Mutations in a nanobody against a bacterial DUF2922 domain-containing protein

This site on a bacterial DUF2922 domain-containing protein posed a mixed chemical problem. Methionines and other nonpolar side chains lay between a helix and a strand, bordered by acidic residues and exposed backbone. A binder had to cover the greasy surface while giving hydrogen-bond partners to the polar groups it shielded from water. All structures and binding changes described here were computed, not measured.

Target sequence: MFMVIIKWKDGTSSSMNLSIQHAPANPTEEDFKDLLTMTKAVVDTALNDGSFPGRSKKDLDTIEIITTSAN

Starting nanobody: QVQLQESGGGLVQAGSSLRLACAATGSFFSSLDVGWYRQAPGKQRGMVAIITSGGSTNYADSVKGRFTISRDNAKNTVYLQMNSLKPEDTATYYCHAKLSVQVEGTPLPHEYWGQGTQVTVSS

Backbone model:
């Protein structure tokens, strides 16, 4: 399972859970790059849809992806 | 991003065999549901065979017993073994991959298509 960490320019953060069936237990650097690309599109859509109240693309600092539990 | 490249198509006589390969580049191959679809001129693209990330297979009735789909996760490749080919099997064969991503439990599937490989079966 993966967690998406959205860091805002004001120093606060939001998170989203992300799951993929049969994902490798130890994702490669390429896996994280591709996952980040997919996630950026999801976050852009969520910002436009108001899923993060009071936030817009101007507030975005970074997006990070971390693993949680394997499987 | 996942990219798919088909190979192994060609012109063969009825009763012959061909083996198509779909080589995937990019990430999460072990998570992909991969399938072969085919389209003849003037027809809609139709499912031929699917192999899930868990290894389960499903076939169109018209190819059961003649075609076998398999995957090799070490080579990031899915194969379609086509035996006892008929003129009706003539089509462009496309590799398709689906990555099922869920964000906060909401499905956001990602689909990828190859460019296609021509299979022509003469009588």
């Amino acid at each position: 399972m993966f967690m998406v960490i959205i860091k805002w320019k004001d120093g606060t953060s939001s998170s989203m859970n992300l799951s993929i069936q049969h994902a490798p237990a130890n994702p490669t650097e390429e896996d994280f790059k591709d996952l980040l690309t997919m996630t950026k599109a999801v976050v852009d859509t969520a910002l436009n849809d108001g899923s993060f109240p009071g936030r817009s693309k101007k507030d975005l600092d970074t997006i990070e992806i971390i693993t949680t539990s394997a499987n | 991003q996942v990219q798919l490249q088909e190979s192994g198509g060609g012109l063969v006589q009825a009763g012959s065999s061909l083996r198509l390969a779909c080589a995937a580049t990019g990430s999460f191959f072990s998570s992909l549901d991969v399938g072969w679809y085919r389209q003849a001129p003037g027809k809609q693209r139709g499912m031929v065979a699917i192999i899930t990330s868990g290894g389960s297979t499903n076939y169109a009735d018209s190819v059961k017993g003649r075609f076998t789909i398999s995957r090799d996760n070490a080579k990031n490749t899915v194969y379609l073994q086509m035996n006892s080919l008929k003129p009706e099997d003539t089509a462009t064969y496309y590799c398709h991959a689906k990555l099922s991503v869920q964000v906060e439990g909401t499905p956001l599937p990602h689909e990828y298509w190859g460019q296609g490989t021509q299979v022509t079966v003469s009588s």

Residues are numbered sequentially along each chain, not by an antibody convention. In the starting model, Phe28 of the binder's CDR1 loop sat among the target's Phe2, Ile20, Ala23, Pro24, Asp31 and Leu35, with nearby serines supplying hydrogen bonds. CDR3 ran along the target strand from Met16 to Ser19 and reached Met38 and Val42 on the helix. Each mutant was compared with the baseline, the best design up to that point.

Once Val103Ala/His110Tyr was in CDR3, predicted affinity was about unchanged, and the baseline stayed. Val103 had rested against the target's Met16, Leu18 and Val42, which alanine only grazed, and the binder's Val101 lost its contact with Leu18. Tyr110 met target Met38 as histidine had. Either the thinner packing cost little or the tyrosine made up for it.

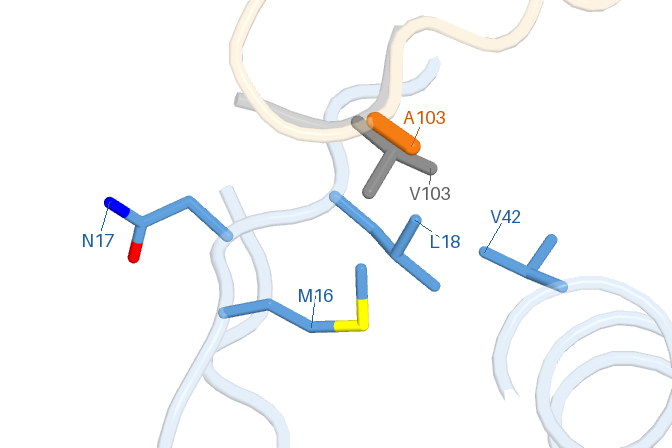
Val103Ala beside target Met16, Asn17, Leu18 and Val42, with the old side chain gray, the new one orange and the target's residues blue. Dashes in these pictures mark polar contacts in a single prediction; the text counts only contacts that most of the models share.

Leu99Val, also in CDR3, was flagged as probably far looser than the baseline. Leucine had leaned on the target's Met38, whereas the mutant could not be placed reliably on the target. Valine is just as nonpolar but is shorter and branches next to the backbone, so this position probably depended on leucine's reach or shape.

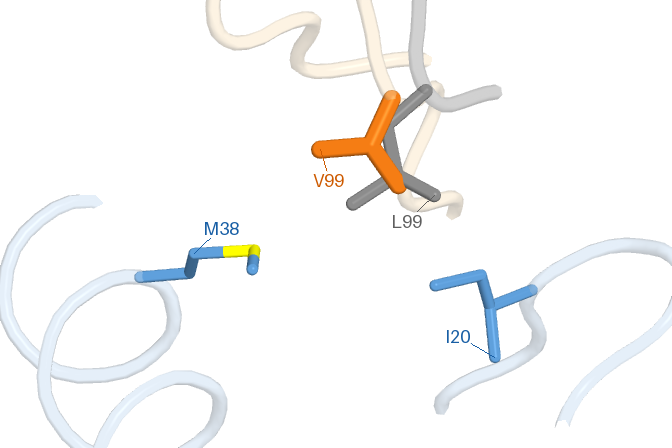
Leu99Val with target Ile20 and Met38.

The binder with Gly54Asp/Leu99Ile was a weaker predicted hit than the baseline. Ile99 kept the contact with target Met38 and added Ile20, while Asp54 in CDR2 only brushed target His22, as glycine had. These contacts did not explain the decline. Isoleucine's branching, the new charge or the loss of glycine's flexibility could each have contributed.

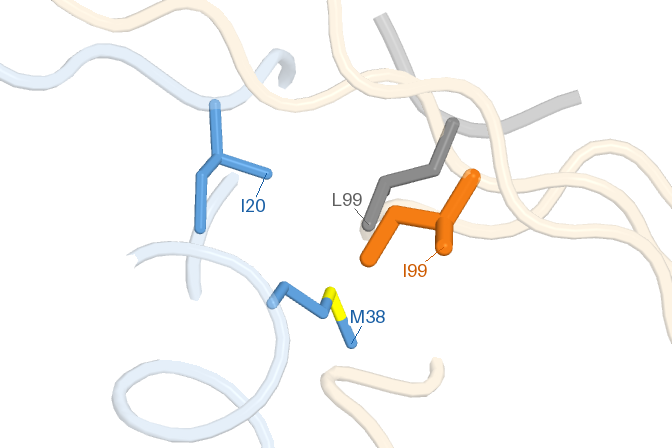
Leu99Ile with target Ile20 and Met38.

With Pro109Ala in CDR3, affinity was expected to stay about the same, and the mutation was not kept. Proline had made no consistent contact, and alanine just reached target Met38. Elsewhere, gains and losses appeared to cancel: the binder's Phe28 picked up target Pro27 and its Val101 picked up Met38, while its Gln1 and Ser27 each lost a hydrogen bond to target Asp34.

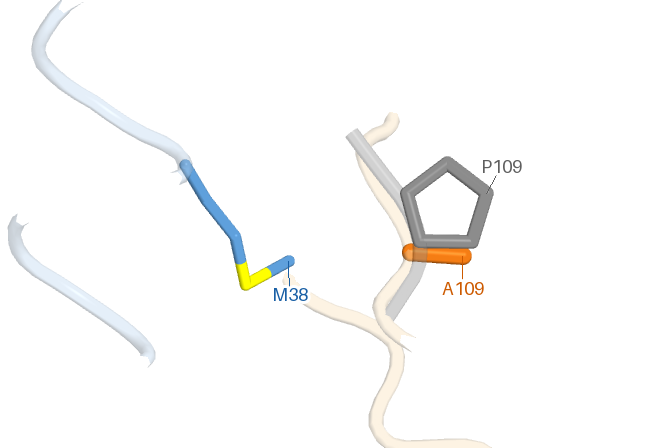
Pro109Ala near target Met38, with the old binder superimposed on the new pose.

Phe28Arg in CDR1 was predicted to bind far more loosely than the baseline. The phenyl ring had occupied the largely nonpolar patch around target Phe2, Ile20, Pro24 and Leu35, and its backbone had bonded to Asp31. No dependable complex emerged with arginine. Despite the acidic residues nearby, putting a charged group in place of that ring was probably too costly.

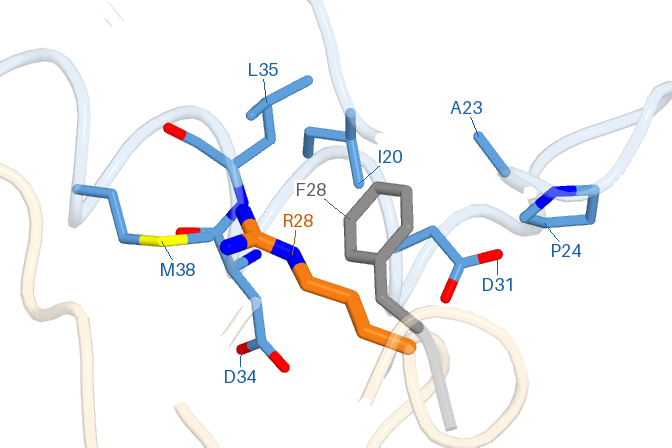
Phe28Arg superimposed on the earlier pose, among target Ile20, Ala23, Pro24, Asp31, Asp34, Leu35 and Met38.

The binder carrying Leu99Lys was a much weaker hit in the predictions, with no well-defined position on the target. Lysine has ample length, but it would bring a charge to where leucine had met target Met38. Together with the valine mutant, this suggested that the position needed both sufficient size and nonpolar character.

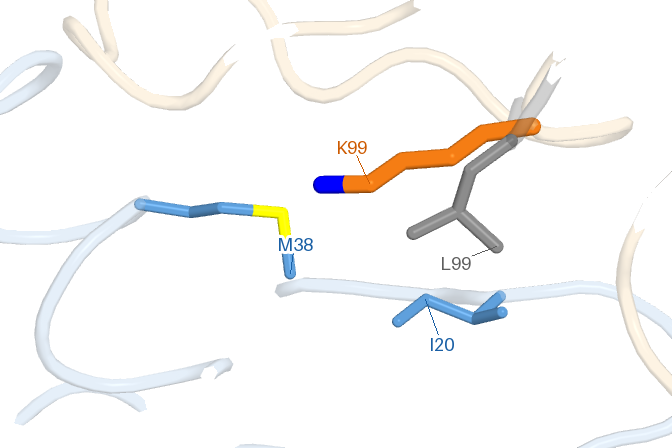
Leu99Lys superimposed on the earlier pose, beside target Ile20 and Met38.

Once Gln102His/Glu104His was in CDR3, predicted affinity was lower. The original residues had made backbone-to-backbone hydrogen bonds with target Ser19 and Asn17, respectively, and Glu104 had also lain against Met16. The mutant's placement was uncertain. Histidines retain those backbone groups, so one or both side chains may have disturbed the strand pairing indirectly.

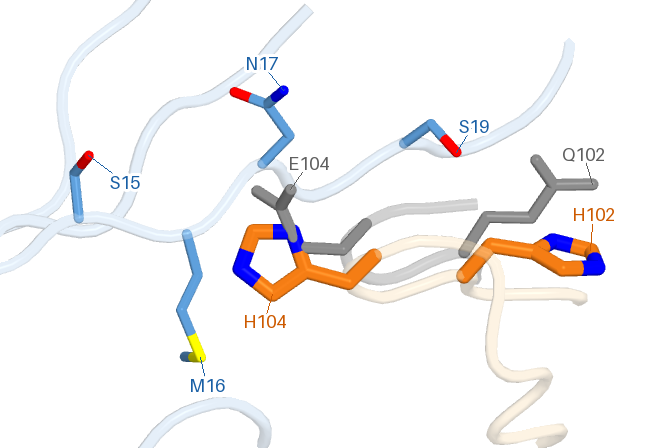
Gln102His/Glu104His along target Ser15, Met16, Asn17 and Ser19.

Ser30Ile/Gly54Arg, spanning CDR1 and CDR2, was flagged as probably much looser than the baseline. Ser30 had hydrogen-bonded to the backbone of target His22, and Gly54 had sat at that residue's edge. No trustworthy arrangement was found for the mutant. Isoleucine lacks the hydroxyl and arginine adds bulk and charge, so either could have spoiled the approach to this target loop.

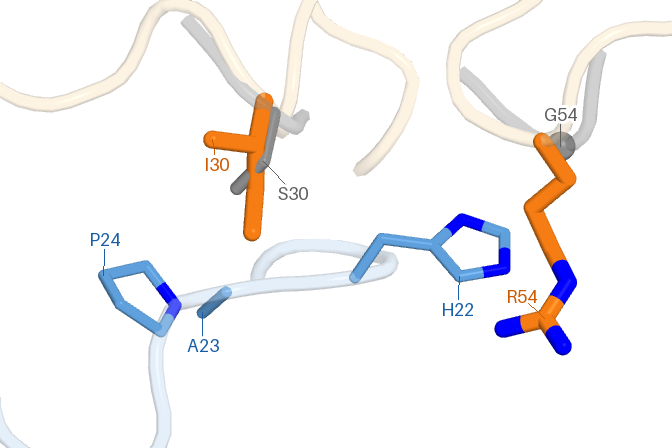
Ser30Ile/Gly54Arg superimposed on the earlier pose, near target His22, Ala23 and Pro24.

The binder with Ser31Asp/Ser100Thr was modelled as a weaker hit. Ser31 in CDR1 had bonded to the backbone of target Gln21, His22 and Ala23, while Ser100 in CDR3 had made only glancing contacts. The mutant settled in a different pose, with Asp31 forming salt bridges to target Lys33 and Lys40, and Thr100 pairing with the backbone of target Ile63. These new bonds apparently did not repay the loss of the original arrangement.

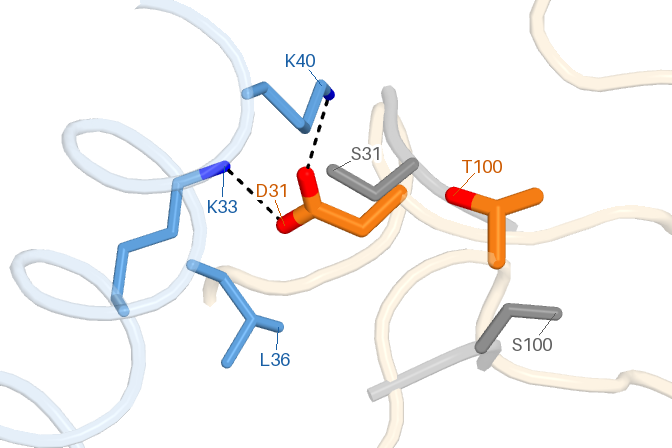
Ser31Asp/Ser100Thr with target Lys33, Leu36 and Lys40, the old binder superimposed on the new pose.

With Gly26Gln/Leu108Met in the sequence, computed affinity fell. Gly26 in CDR1 had skimmed target Glu30 and Asp34, and Leu108 in CDR3 had covered target Val42. The mutant gave no reliable complex to inspect. Glutamine may have constrained CDR1, or the more flexible methionine may have covered the valine less well.

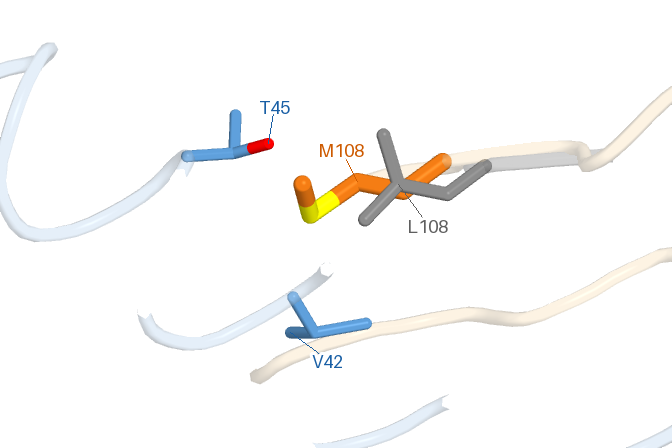
Leu108Met near target Val42 and Thr45.

Ser30Gly/Gly54Asp was predicted to be looser than the baseline. Glycine gave up Ser30's hydrogen bond to the target His22 backbone, and Asp54 stayed on the margin. The binder's Ser27, Phe28 and Ser53 also lost packing against target Asp34, Ala23 and His22, respectively, although its Glu104 gained a hydrogen bond to target Asn17. The pattern suggested a slacker hold around the target loop, for which neither mutation could be singled out.

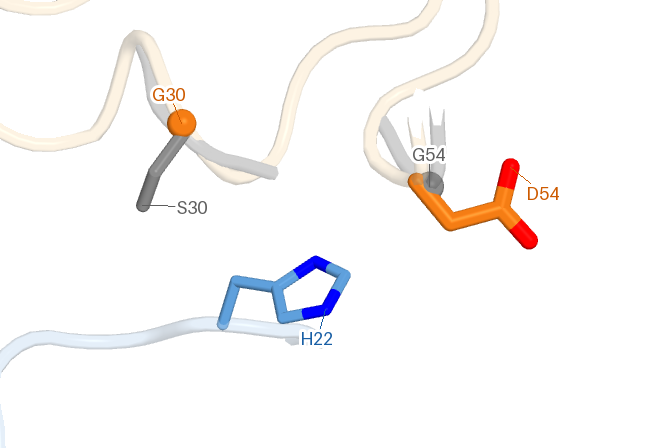
Ser30Gly/Gly54Asp around target His22, with the old binder superimposed on the new pose.

The binder with Ser27Thr/Ser53Phe was a far weaker predicted hit. Ser27 in CDR1 had fitted against target Asp31 and Asp34, hydrogen-bonding to the latter, and Ser53 in CDR2 had bonded to target His22. The mutant had no convincing binding mode. Phenylalanine cannot make serine's side-chain bond, and threonine's extra methyl might have crowded the helix.

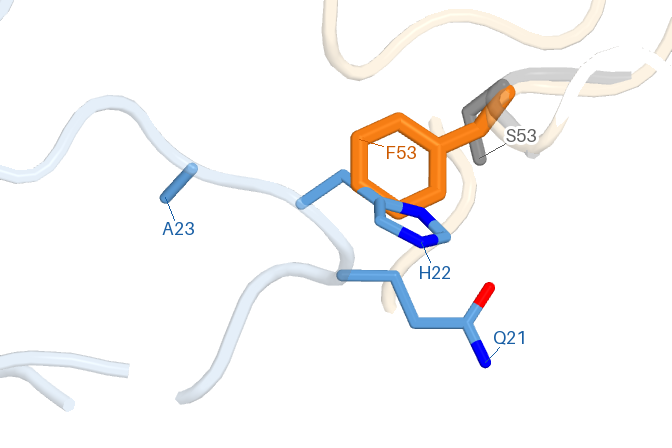
Ser53Phe superimposed on the earlier pose, beside target Gln21, His22 and Ala23.

Once Gly26Asp/Ser100Ala was introduced, predicted affinity was far lower, and the complex could not be modelled with confidence. Both original residues had touched the target only lightly, so their contacts explained little. Aspartate may have been repelled by target Glu30 and Asp34, or the loss of Ser100's hydroxyl may have unsettled CDR3.

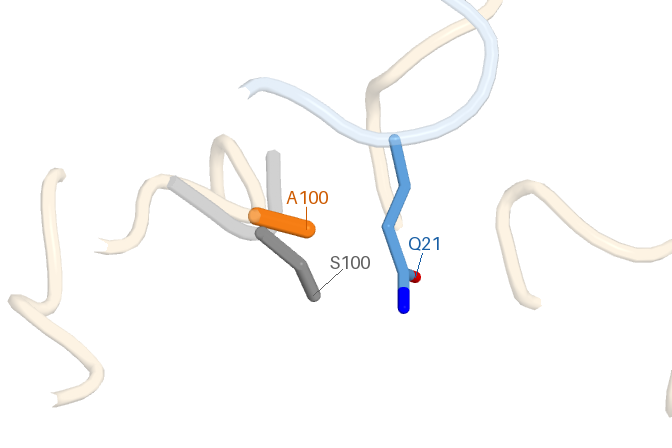
Ser100Ala near target Gln21.

Val103Ile/Leu108Tyr was flagged as probably tighter than the baseline, which was still the starting design. Ile103 kept valine's contacts with target Met16, Leu18 and Val42, and Tyr108 stayed on Val42, although the binder's Phe28 lost contact with target Phe2. With no new partners, the larger side chains presumably filled the same nonpolar patch better, in unknown shares. Both were carried into the new baseline.

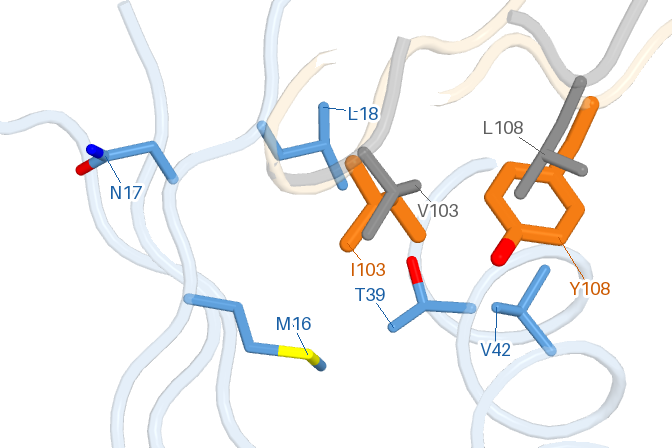
Val103Ile/Leu108Tyr with target Met16, Asn17, Leu18, Thr39 and Val42.

The binder with Gln102Tyr added was a stronger predicted hit and became the baseline. Position 102 kept its backbone pairing with target Ser19, while the neighbouring binder residue Val101 gained contact with target Met38. The ring had no evident packing partner of its own. Tyrosine is comfortable in an extended strand, so it may have helped by steadying this stretch of CDR3.

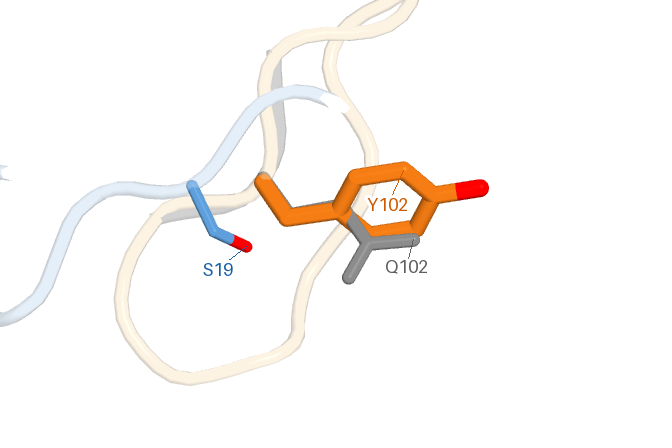
Gln102Tyr beside target Ser19.

Once Ser100Thr/Val101Ile was in CDR3, predicted affinity was higher, and both mutations joined the baseline. Thr100 only grazed target Ser19 and Ile20, as serine had. Ile101 kept target Ile20 and Met38 and traded Leu18 on the strand for Leu35 on the helix. In CDR1, Phe28 gained a backbone hydrogen bond to target Asp31 but left Ala23, and Ser27 lost a bond to Asp31. Isoleucine's longer reach was a plausible cause, though threonine's preference for strands may also have counted.

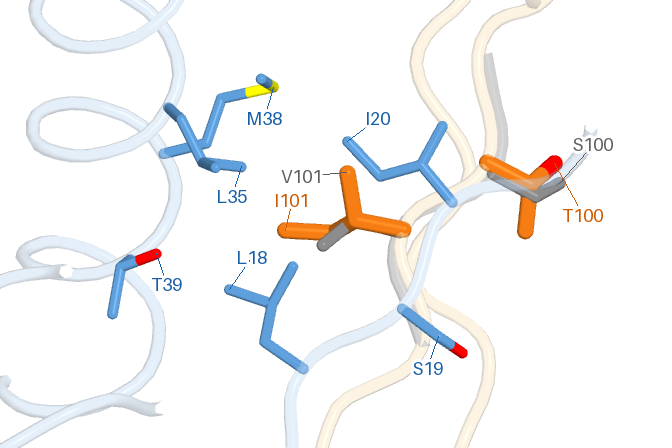
Ser100Thr/Val101Ile with target Leu18, Ser19, Ile20, Leu35, Met38 and Thr39.

Gly26Phe/Ile103Leu was predicted to be far looser than this baseline and was dropped. Phe26 reached target Met38, and Leu103 added target Val4 to isoleucine's partners. However, the binder's Phe28 lost its backbone bond to target Asp31, and its Ile101 shifted from target Leu35 back to Leu18. The extra contacts may have come at the price of displacing both loops.

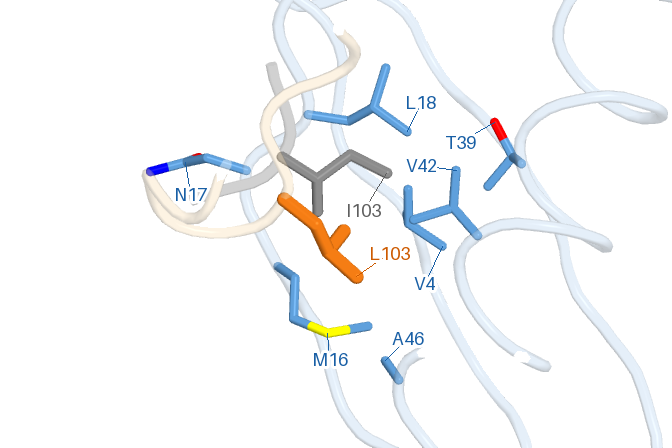
Ile103Leu among target Val4, Met16, Asn17, Leu18, Thr39, Val42 and Ala46.

The binder with Ile103Trp/Glu104Trp was computed to be a weaker hit than the baseline. Trp103 retained isoleucine's partners, added target Met38 and Thr39, and hydrogen-bonded to Thr39. Trp104 kept the backbone pairing with target Asn17 and reached target Ser51 and Phe52, but lacked glutamate's additional bond to the Asn17 backbone. The binder's Phe28 also came away from target Phe2. Those losses, or the strain of fitting two large rings, may have outweighed the wider coverage.

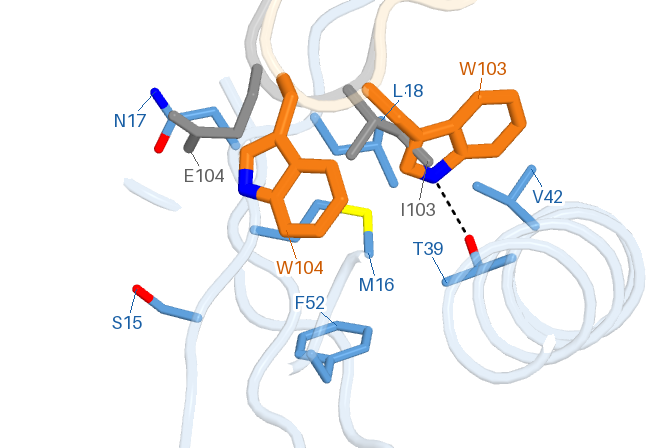
Ile103Trp/Glu104Trp with target Ser15, Met16, Asn17, Leu18, Thr39, Val42 and Phe52.

The best design overall carried Ser100Thr/Val101Ile/Gln102Tyr/Val103Ile/Leu108Tyr, all in CDR3. It was predicted to bind far better than the starting nanobody, and its interface was modelled with confidence.

Final nanobody: QVQLQESGGGLVQAGSSLRLACAATGSFFSSLDVGWYRQAPGKQRGMVAIITSGGSTNYADSVKGRFTISRDNAKNTVYLQMNSLKPEDTATYYCHAKLTIYIEGTPYPHEYWGQGTQVTVSS

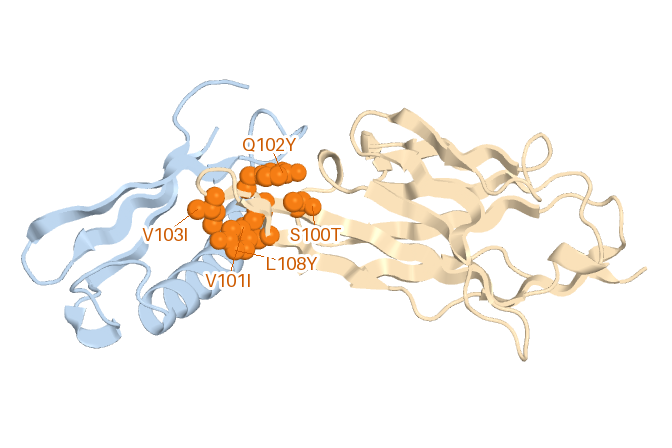
The whole final complex, with the target pale blue, the binder pale orange and the side chains that differ from the start as orange spheres.

The predictions favored a binder with Phe28 in the patch around target Ile20 and Leu35, and Leu99 against target Met38. A positive charge at either position, or shortening Leu99 to valine, was strongly disfavored. Along CDR3 they favored modest growth: isoleucines at 101 and 103 between the target's strand and helix, accompanied by Thr100 and by Tyr108 over target Val42, with Tyr102 and Glu104 maintaining the backbone pairing to target Ser19 and Asn17. Of the gains, only Gln102Tyr was isolated.

At the polar rim, the predictions favored keeping the binder's small hydrogen-bonding serines, with Ser27 facing target Asp34 and Ser30, Ser31 and Ser53 around target His22. Every mutant that replaced one of these, or the binder's Gly26 or Gly54, fared worse, though each carried a second mutation. They also argued against adding bulk simply to touch more of the target, as with the paired tryptophans at 103 and 104.